# Nanobody substitutions at a strand surface of proteasome assembly chaperone 3

The nanobody covers a surface of proteasome assembly chaperone 3 formed by β-strands rich in leucine and valine, with polar side chains among them. Adjoining loops add phenylalanine, methionine, histidine and lysine.

Target sequence: MESKPLVISKQKTEVVCGVPTQVVCTAFSSHILVVVTQFGKMGTLVSLEPCNVANDISKPVLTTKVLLGQDEPLIHVFAKNLVAFVSQEAGNRAVLLAMAVKDKSMEGLKALKEVIRVCQVW

Starting nanobody: QVQLQESGGGLVQPGGSLRLSCAASGFTFSDSFMYWVRQAPEKGLEWVSTILPNSGNKYYKDSVKGRFTVSRDNAKNTLYLQMNSLKPEDAAQYYCATVLLRGGPFTLYRGQGTQVTVSS

Co-folded model of the target and the binder:
């Protein structure tokens, strides 16, 4: 019997702080892809990976890297706050976040997390 | 071995068209999202376009929206970029790229690129 891998994906468009925002979540065997985009843009790509650091922490620490786009501290903080729960709930799977989001306020962050939860594929 | 090979670049006049191709092997192309990025001399790598595994999800940098079209053929493991109404500022080395998790950290893979030159 020949079978193909299933890629599970959900998406939703909601208005977040007045801006139409599309979220796409896709589950792969090794990681979760999360897309958060406004106006069809995708300028920033951040990886979030659990790792056991050399300081003997028994629980994984999420390490972030900006793979494409401007690398600045706000991007790392926003990415962790936005999708750390995805990694935790997905059994510490790595998360790849592709985003173009103008408003990085706490109110925007809360709204975006709710849309990501509607798109849960883990 | 992950391999990405771009082709289809060349010299065109302003307003002309080119179609870039990227042949992919060594990973499950149909499950990957793919990037087109470009680099002009003495500049950093610039994002141009993204296509998710679902061919209906396509994204573009503002300056190319309406002129460039990304597409993929999963049966041929090939990514395409149709470039119309080319401008001098589009001249660059164009790369296809993907991000894979192969038992280690996420790694961005790209090909050797194909040169697009727009001469006036």
């Amino acid at each position: 019997m020949e079978s193909k891998p299933l890629v599970i994906s959900k998406q939703k468009t909601e208005v977040v702080c007045g801006v139409p925002t599309q979220v796409v979540c896709t589950a792969f065997s090794s990681h979760i892809l999360v897309v958060v985009t406004q106006f069809g843009k995708m300028g920033t790509l951040v990886s979030l990976e659990p790792c056991n650091v050399a300081n003997d922490i028994s629980k994984p620490v999420l390490t972030t890297k900006v793979l494409l786009g401007q690398d600045e501290p706000l991007i790392h903080v926003f990415a962790k706050n936005l999708v750390a729960f995805v990694s935790q709930e997905a059994g510490n799977r790595a998360v790849l976040l592709a985003m173009a989001v103008k408003d990085k306020s706490m109110e925007g962050l809360k709204a975006l997390k709710e849309v990501i939860r509607v798109c849960q594929v883990w | 071995q992950v391999q990405l090979q771009e082709s289809g670049g060349g010299l065109v006049q302003p307003g002309g068209s080119l179609r870039l191709s990227c042949a992919a092997s060594g990973f499950t192309f149909s499950d990957s999202f793919m990037y087109w990025v470009r680099q002009a001399p003495e500049k950093g790598l610039e994002w141009v376009s993204t296509i998710l595994p679902n061919s209906g999800n396509k994204y573009y940098k503002d300056s190319v929206k309406g002129r460039f079209t990304v597409s993929r053929d999963n049966a041929k493991n090939t990514l395409y970029l149709q470039m119309n109404s080319l401008k001098p500022e589009d001249a660059a080395q164009y790369y296809c790229a993907t991000v894979l998790l192969r038992g280690g950290p996420f790694t961005l893979y790209r090909g050797q690129g194909t040169q697009v030159t727009v001469s006036s």

Residues are numbered sequentially along each chain, without an antibody numbering scheme. Every structure, and every gain, loss or absence of change, is computed rather than measured. All substitutions are in the binder, and each mutant is built on and compared with the current lead, initially the starting nanobody.

(1) With tyrosine in place of Asn57 in CDR2 and isoleucine in place of Phe106 in CDR3, predicted affinity decreases. Tyr57 hydrogen-bonds to target Gln22 instead of Gln11, while Ile106 loses the ring's contacts with target Glu49 and Val95, including a backbone hydrogen bond to Glu49. Several framework contacts with the target's Phe39–Lys41 loop also disappear. Either substitution could be responsible.

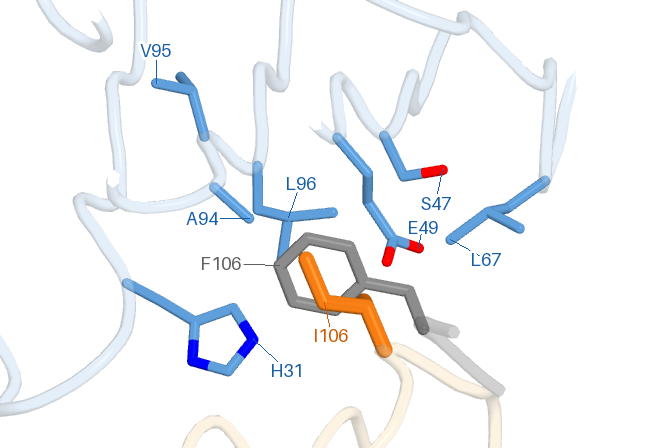
Isoleucine (orange) in place of Phe106 (gray), with target residues including His31, Glu49 and Val95 in blue. Only one of the repeated predictions is pictured each time, with dashes for its possible hydrogen bonds; only those that persist from model to model count as bonds in the text.

(2) A mutant with serine in place of Tyr59 in CDR2 and glutamine in place of Pro105 in CDR3 is predicted to bind more weakly. Tyr59 hydrogen-bonds to target Gln22 and lies against Thr37, Gly40 and Met42, whereas serine reaches only Met42. Position 105 merely grazes the target in either form, so the missing tyrosine is the likelier cause.

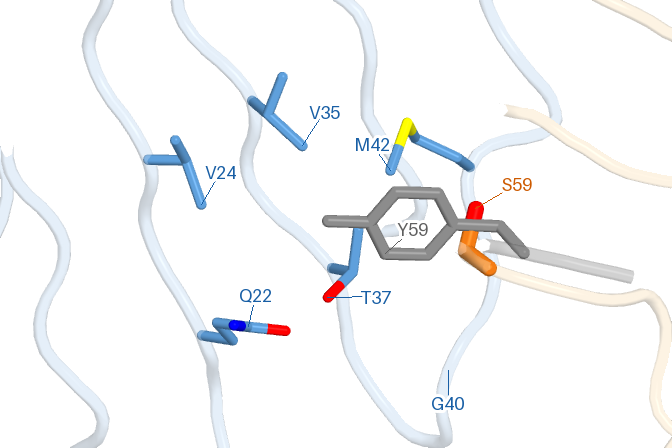
Serine in place of Tyr59, near target Gln22, Thr37, Gly40 and Met42.

(3) Computed binding goes down with isoleucine in place of Asp31 in CDR1 and asparagine in place of Phe106. Ile31 keeps target Phe28 and adds Val7. Asn106 hydrogen-bonds to target His31, Ser47 and Glu49 but gives up Ala94, Val95 and Leu96, suggesting that new polar bonds do not repay the lost hydrophobic contact.

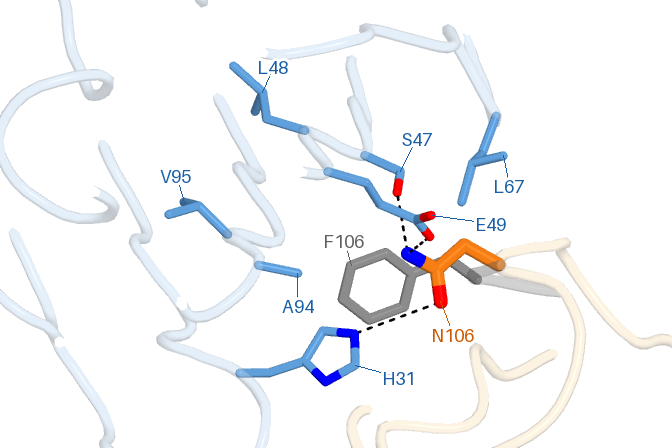
Asparagine in place of Phe106, with target His31, Ser47, Glu49 and Ala94.

(4) Tyrosine in place of Phe106, on its own, decreases predicted affinity. Phenylalanine sits among target His31, Ser47, Glu49 and Ala94–Leu96, but the mutant cannot be placed reliably, so its contacts are unknown. The site may lack room for the added hydroxyl.

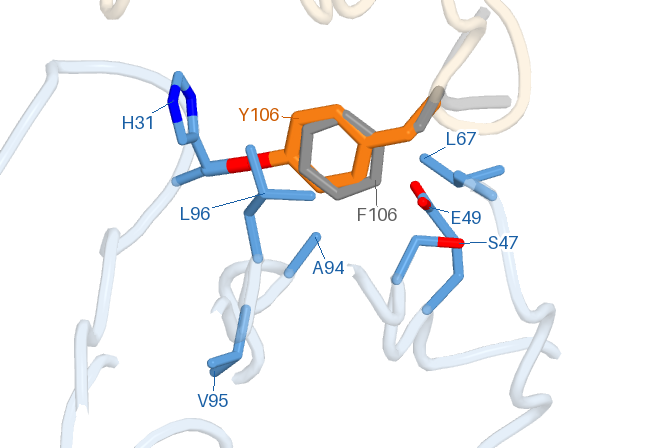
Tyrosine in place of Phe106, shown with target His31, Ser47, Glu49 and Leu96.

(5) With proline in place of Thr50 and aspartate in place of Tyr59, both in CDR2, the modelled interface deteriorates sharply. Both original residues touch target Met42, and no dependable arrangement emerges for the mutant. Proline may distort the backbone, and aspartate removes a broad aromatic surface, but their effects cannot be separated.

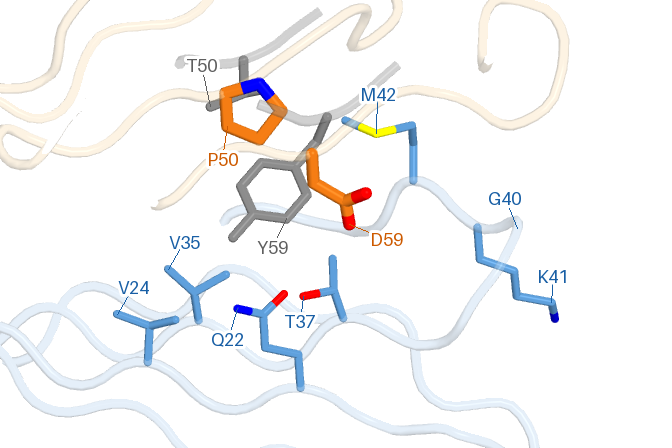
Aspartate in place of Tyr59 and proline in place of Thr50, with target Gln22, Thr37 and Met42.

(6) Lysine in place of Asn57 and methionine in place of Phe106 lower computed binding. Lysine preserves the hydrogen bond to target Gln11, and methionine keeps the ring's partners except target Val95. Elsewhere, contacts form with target Phe28 and Leu68 while others with Val35, Gly40 and Lys41 vanish. A flexible chain may fill the site less well than a ring. The starting nanobody remains the current lead.

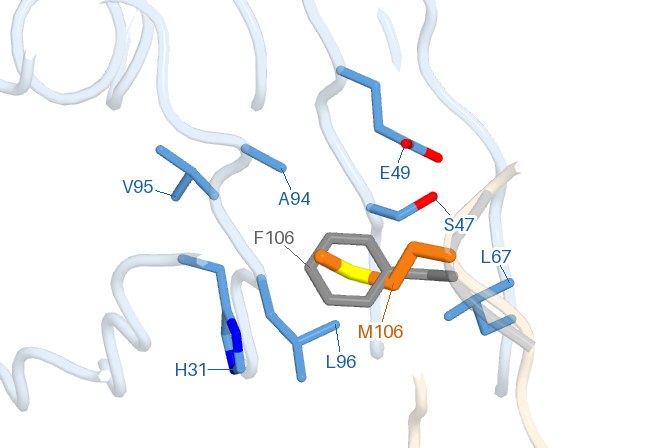
Methionine in place of Phe106, beside target His31, Ala94, Val95 and Leu96.

(7) With leucine in place of Pro53 in CDR2, predicted affinity increases greatly. Proline only brushes target Phe28, whereas leucine rests against it. The longer aliphatic side chain probably shields more of this aromatic loop residue from water. This mutant becomes the current lead.

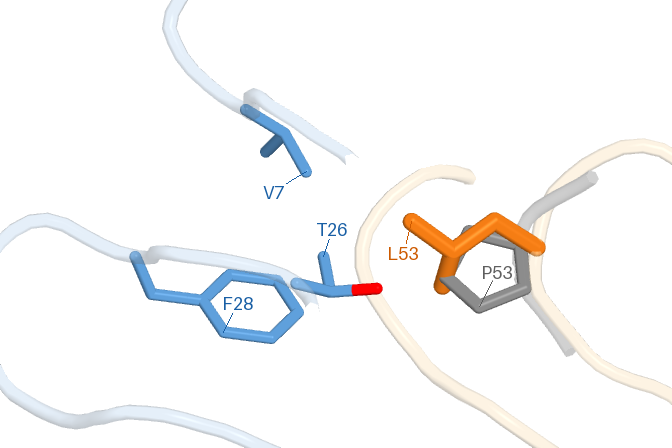
Leucine in place of Pro53, near target Val7, Thr26 and Phe28.

(8) A mutant with tryptophan in place of Tyr35 in CDR1 and glycine in place of Leu53 is predicted to bind far more weakly. Trp35 adds target Met42 to Leu45 and Leu68, but binder Val37 and Trp47 lose contacts in the same area, possibly through crowding. Gly53 makes no lasting contact, and releasing target Phe28 probably contributes to the decline.

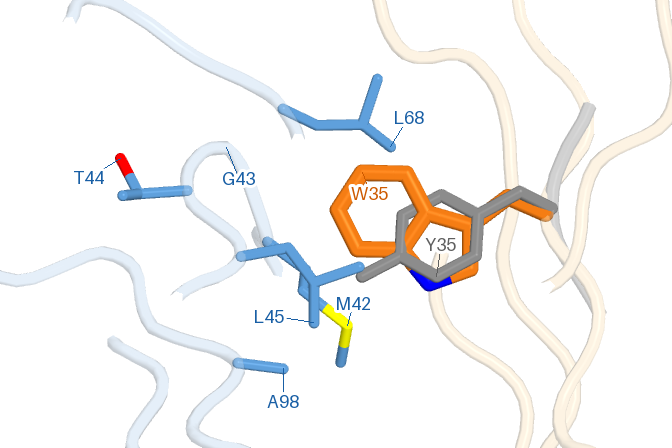
Tryptophan in place of Tyr35, with target Met42, Leu45 and Leu68.

(9) With leucine in place of Phe33 in CDR1 and phenylalanine in place of Leu101 in CDR3, computed binding goes up. Binder Leu33 still meets the target's own Leu33 but no longer its Leu45 or Leu96. Phe101 keeps target Ser30 and extends to His31 and Ala94. The ring's wider coverage may explain the gain, although the smaller residue at 33 could also help. Both substitutions are carried forward.

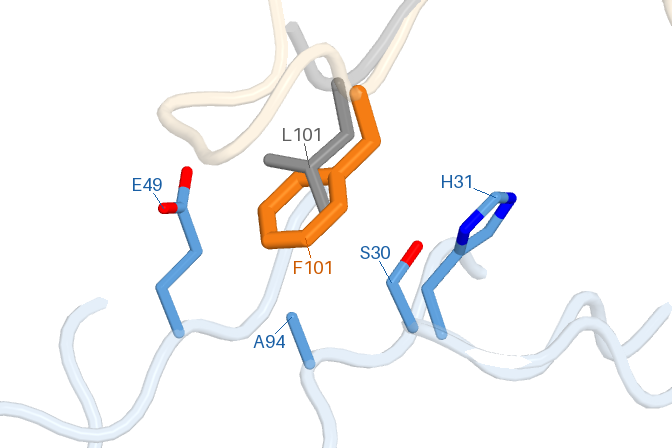
Phenylalanine in place of Leu101, beside target Ser30, His31 and Ala94.

(10) Lysine in place of Asn57 and aspartate in place of Tyr59 produce a large decrease in predicted affinity. Lys57 leaves target Gln11 for Gln22 and Thr37, former partners of the tyrosine. Asp59 touches target Lys41 and hydrogen-bonds to the Met42 backbone, while binder Tyr60 loses its backbone bond to target Gly40. These polar replacements seem a poor exchange for the aromatic ring.

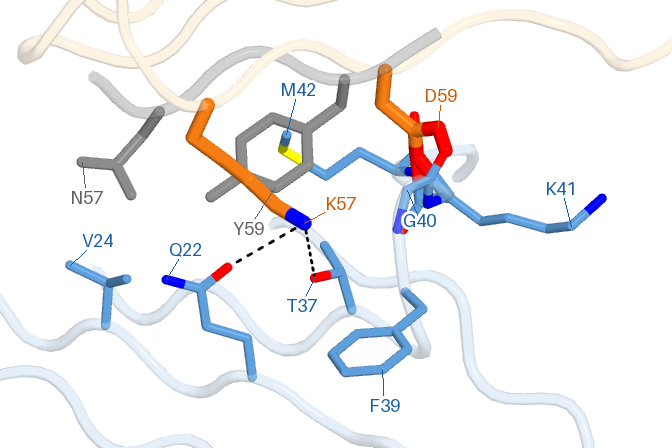
Aspartate in place of Tyr59 and lysine in place of Asn57, near target Gln22, Thr37, Lys41 and Met42.

(11) The modelled interface deteriorates markedly with tryptophan in place of Leu33 and leucine in place of Phe106. Trp33 spreads over target Leu33–Val35, Leu96 and Ala98. Leu106 keeps the backbone bond to target Glu49 but no longer packs against it or Val95, and binder Phe101 loses target His31 and Ala94. The bulky indole, the smaller leucine or both may unsettle CDR3.

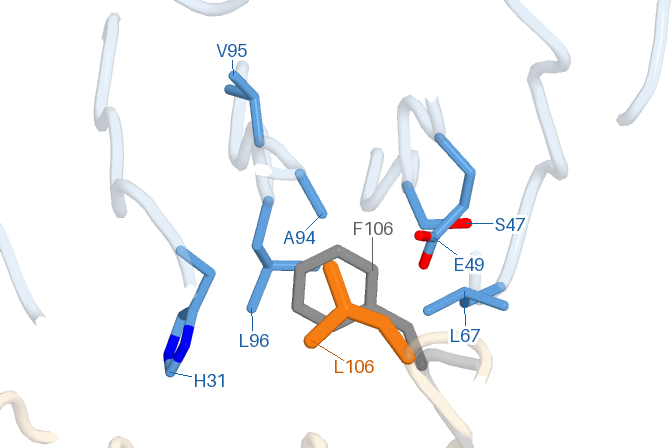
Leucine in place of Phe106, with target His31, Glu49, Ala94 and Val95.

(12) A mutant with arginine in place of Pro105 and proline in place of Leu108, both in CDR3, is predicted to bind more tightly. Where Pro105 scarcely reaches the target, arginine forms a salt bridge with its Glu49, though close to the like charge of its Lys65. Position 108 only skims target Leu67 before and after. The salt bridge is a plausible cause, but Pro108 might also stiffen the loop. Both join the current lead.

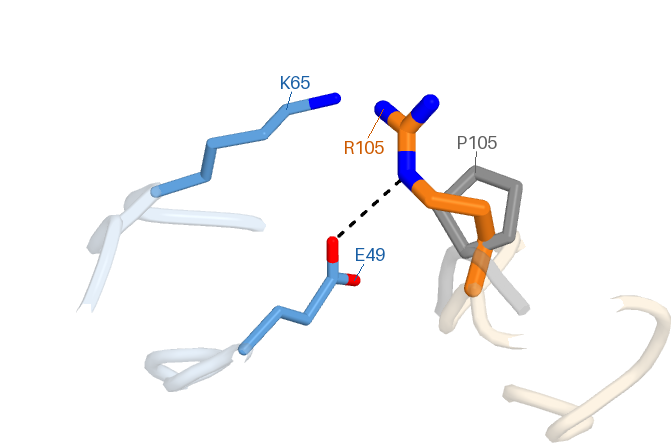
Arginine in place of Pro105, near target Glu49 and Lys65.

(13) With tyrosine in place of Val99 in CDR3, computed binding goes down steeply. Valine lies against target Leu67 and Leu96. Tyrosine trades Leu96 for target Leu45 and hydrogen-bonds to the Leu67 backbone, while binder Val37 loses target Leu68. The ring is probably too large for this leucine-lined space.

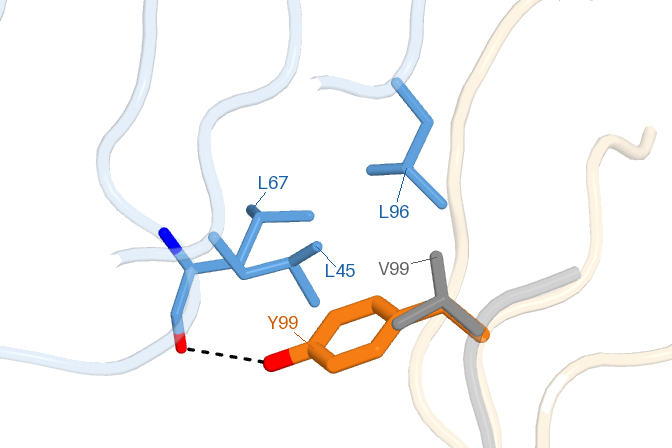
Tyrosine in place of Val99, among target Leu45, Leu67 and Leu96.

(14) Predicted affinity decreases greatly with tryptophan in place of Leu33 and leucine in place of Val99. Leu99 keeps valine's partners, and Trp33 adds target Met42, Leu45, Leu96 and Ala98. However, the nanobody shifts, parting its Val37 from target Leu68 and its Trp47 from target Lys41. Added bulk may keep the framework from seating properly.

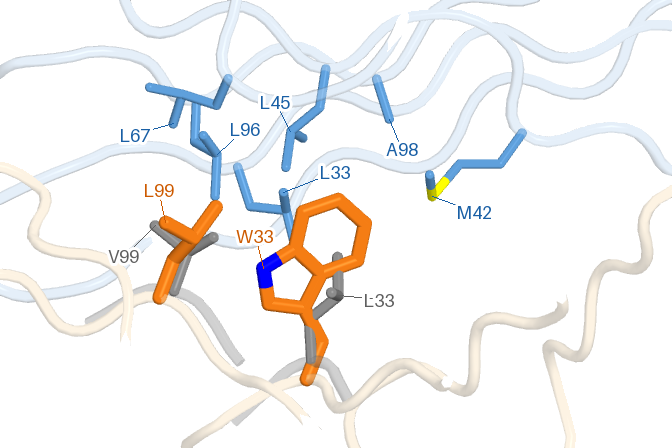
Tryptophan in place of binder Leu33 and leucine in place of Val99, with target Leu33, Leu45, Leu67 and Leu96.

(15) Phenylalanine in place of Tyr35 leaves computed binding essentially unchanged. The ring stays against target Leu68 and also touches Leu45, so the hydroxyl appears dispensable. The current lead keeps Tyr35.

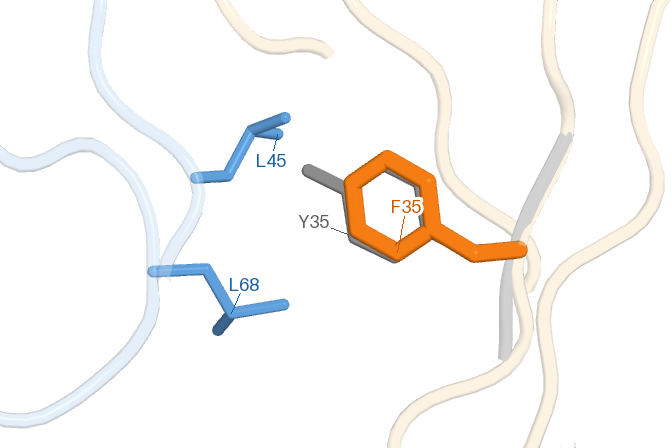
Phenylalanine in place of Tyr35, beside target Leu45 and Leu68.

The best design is mutant 12, which differs from the start by Leu33, Leu53, Phe101, Arg105 and Pro108. Its interface is modelled with confidence, and it is predicted to bind far more tightly than the starting nanobody.

Final sequence: QVQLQESGGGLVQPGGSLRLSCAASGFTFSDSLMYWVRQAPEKGLEWVSTILLNSGNKYYKDSVKGRFTVSRDNAKNTLYLQMNSLKPEDAAQYYCATVLFRGGRFTPYRGQGTQVTVSS

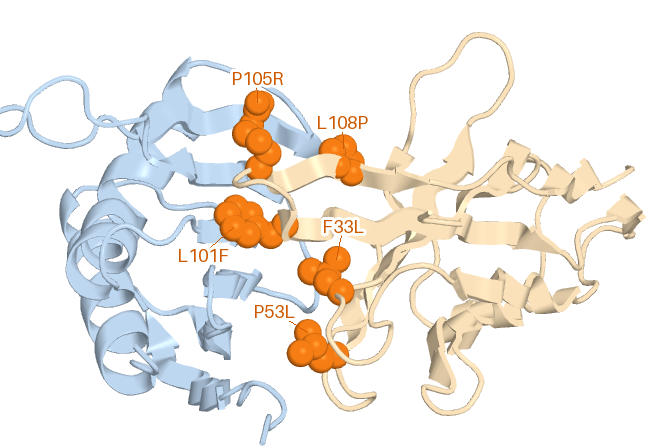
The final complex, with the target pale blue, the binder pale orange and side chains that differ from the start as orange spheres.

On this target, the predictions favor hydrophobic side chains of closely matched size. The clearest cases are leucine at binder position 53, against target Phe28, and phenylalanine at 106, against target His31 and Ala94–Leu96. They also favor keeping Tyr59 and the framework against the target's Gly40–Met42 loop, compact Val99 against its Leu67 and Leu96, and tyrosine or phenylalanine at 35 against its Leu68. Binder Leu33 with Phe101, and Arg105 near target Glu49 with Pro108, are supported only as pairs. The predictions argue against tyrosine at 99 or 106 and, from combined substitutions, against tryptophan at 33 or 35, short polar residues at 59 and nonaromatic residues at 106, even where these add new contacts.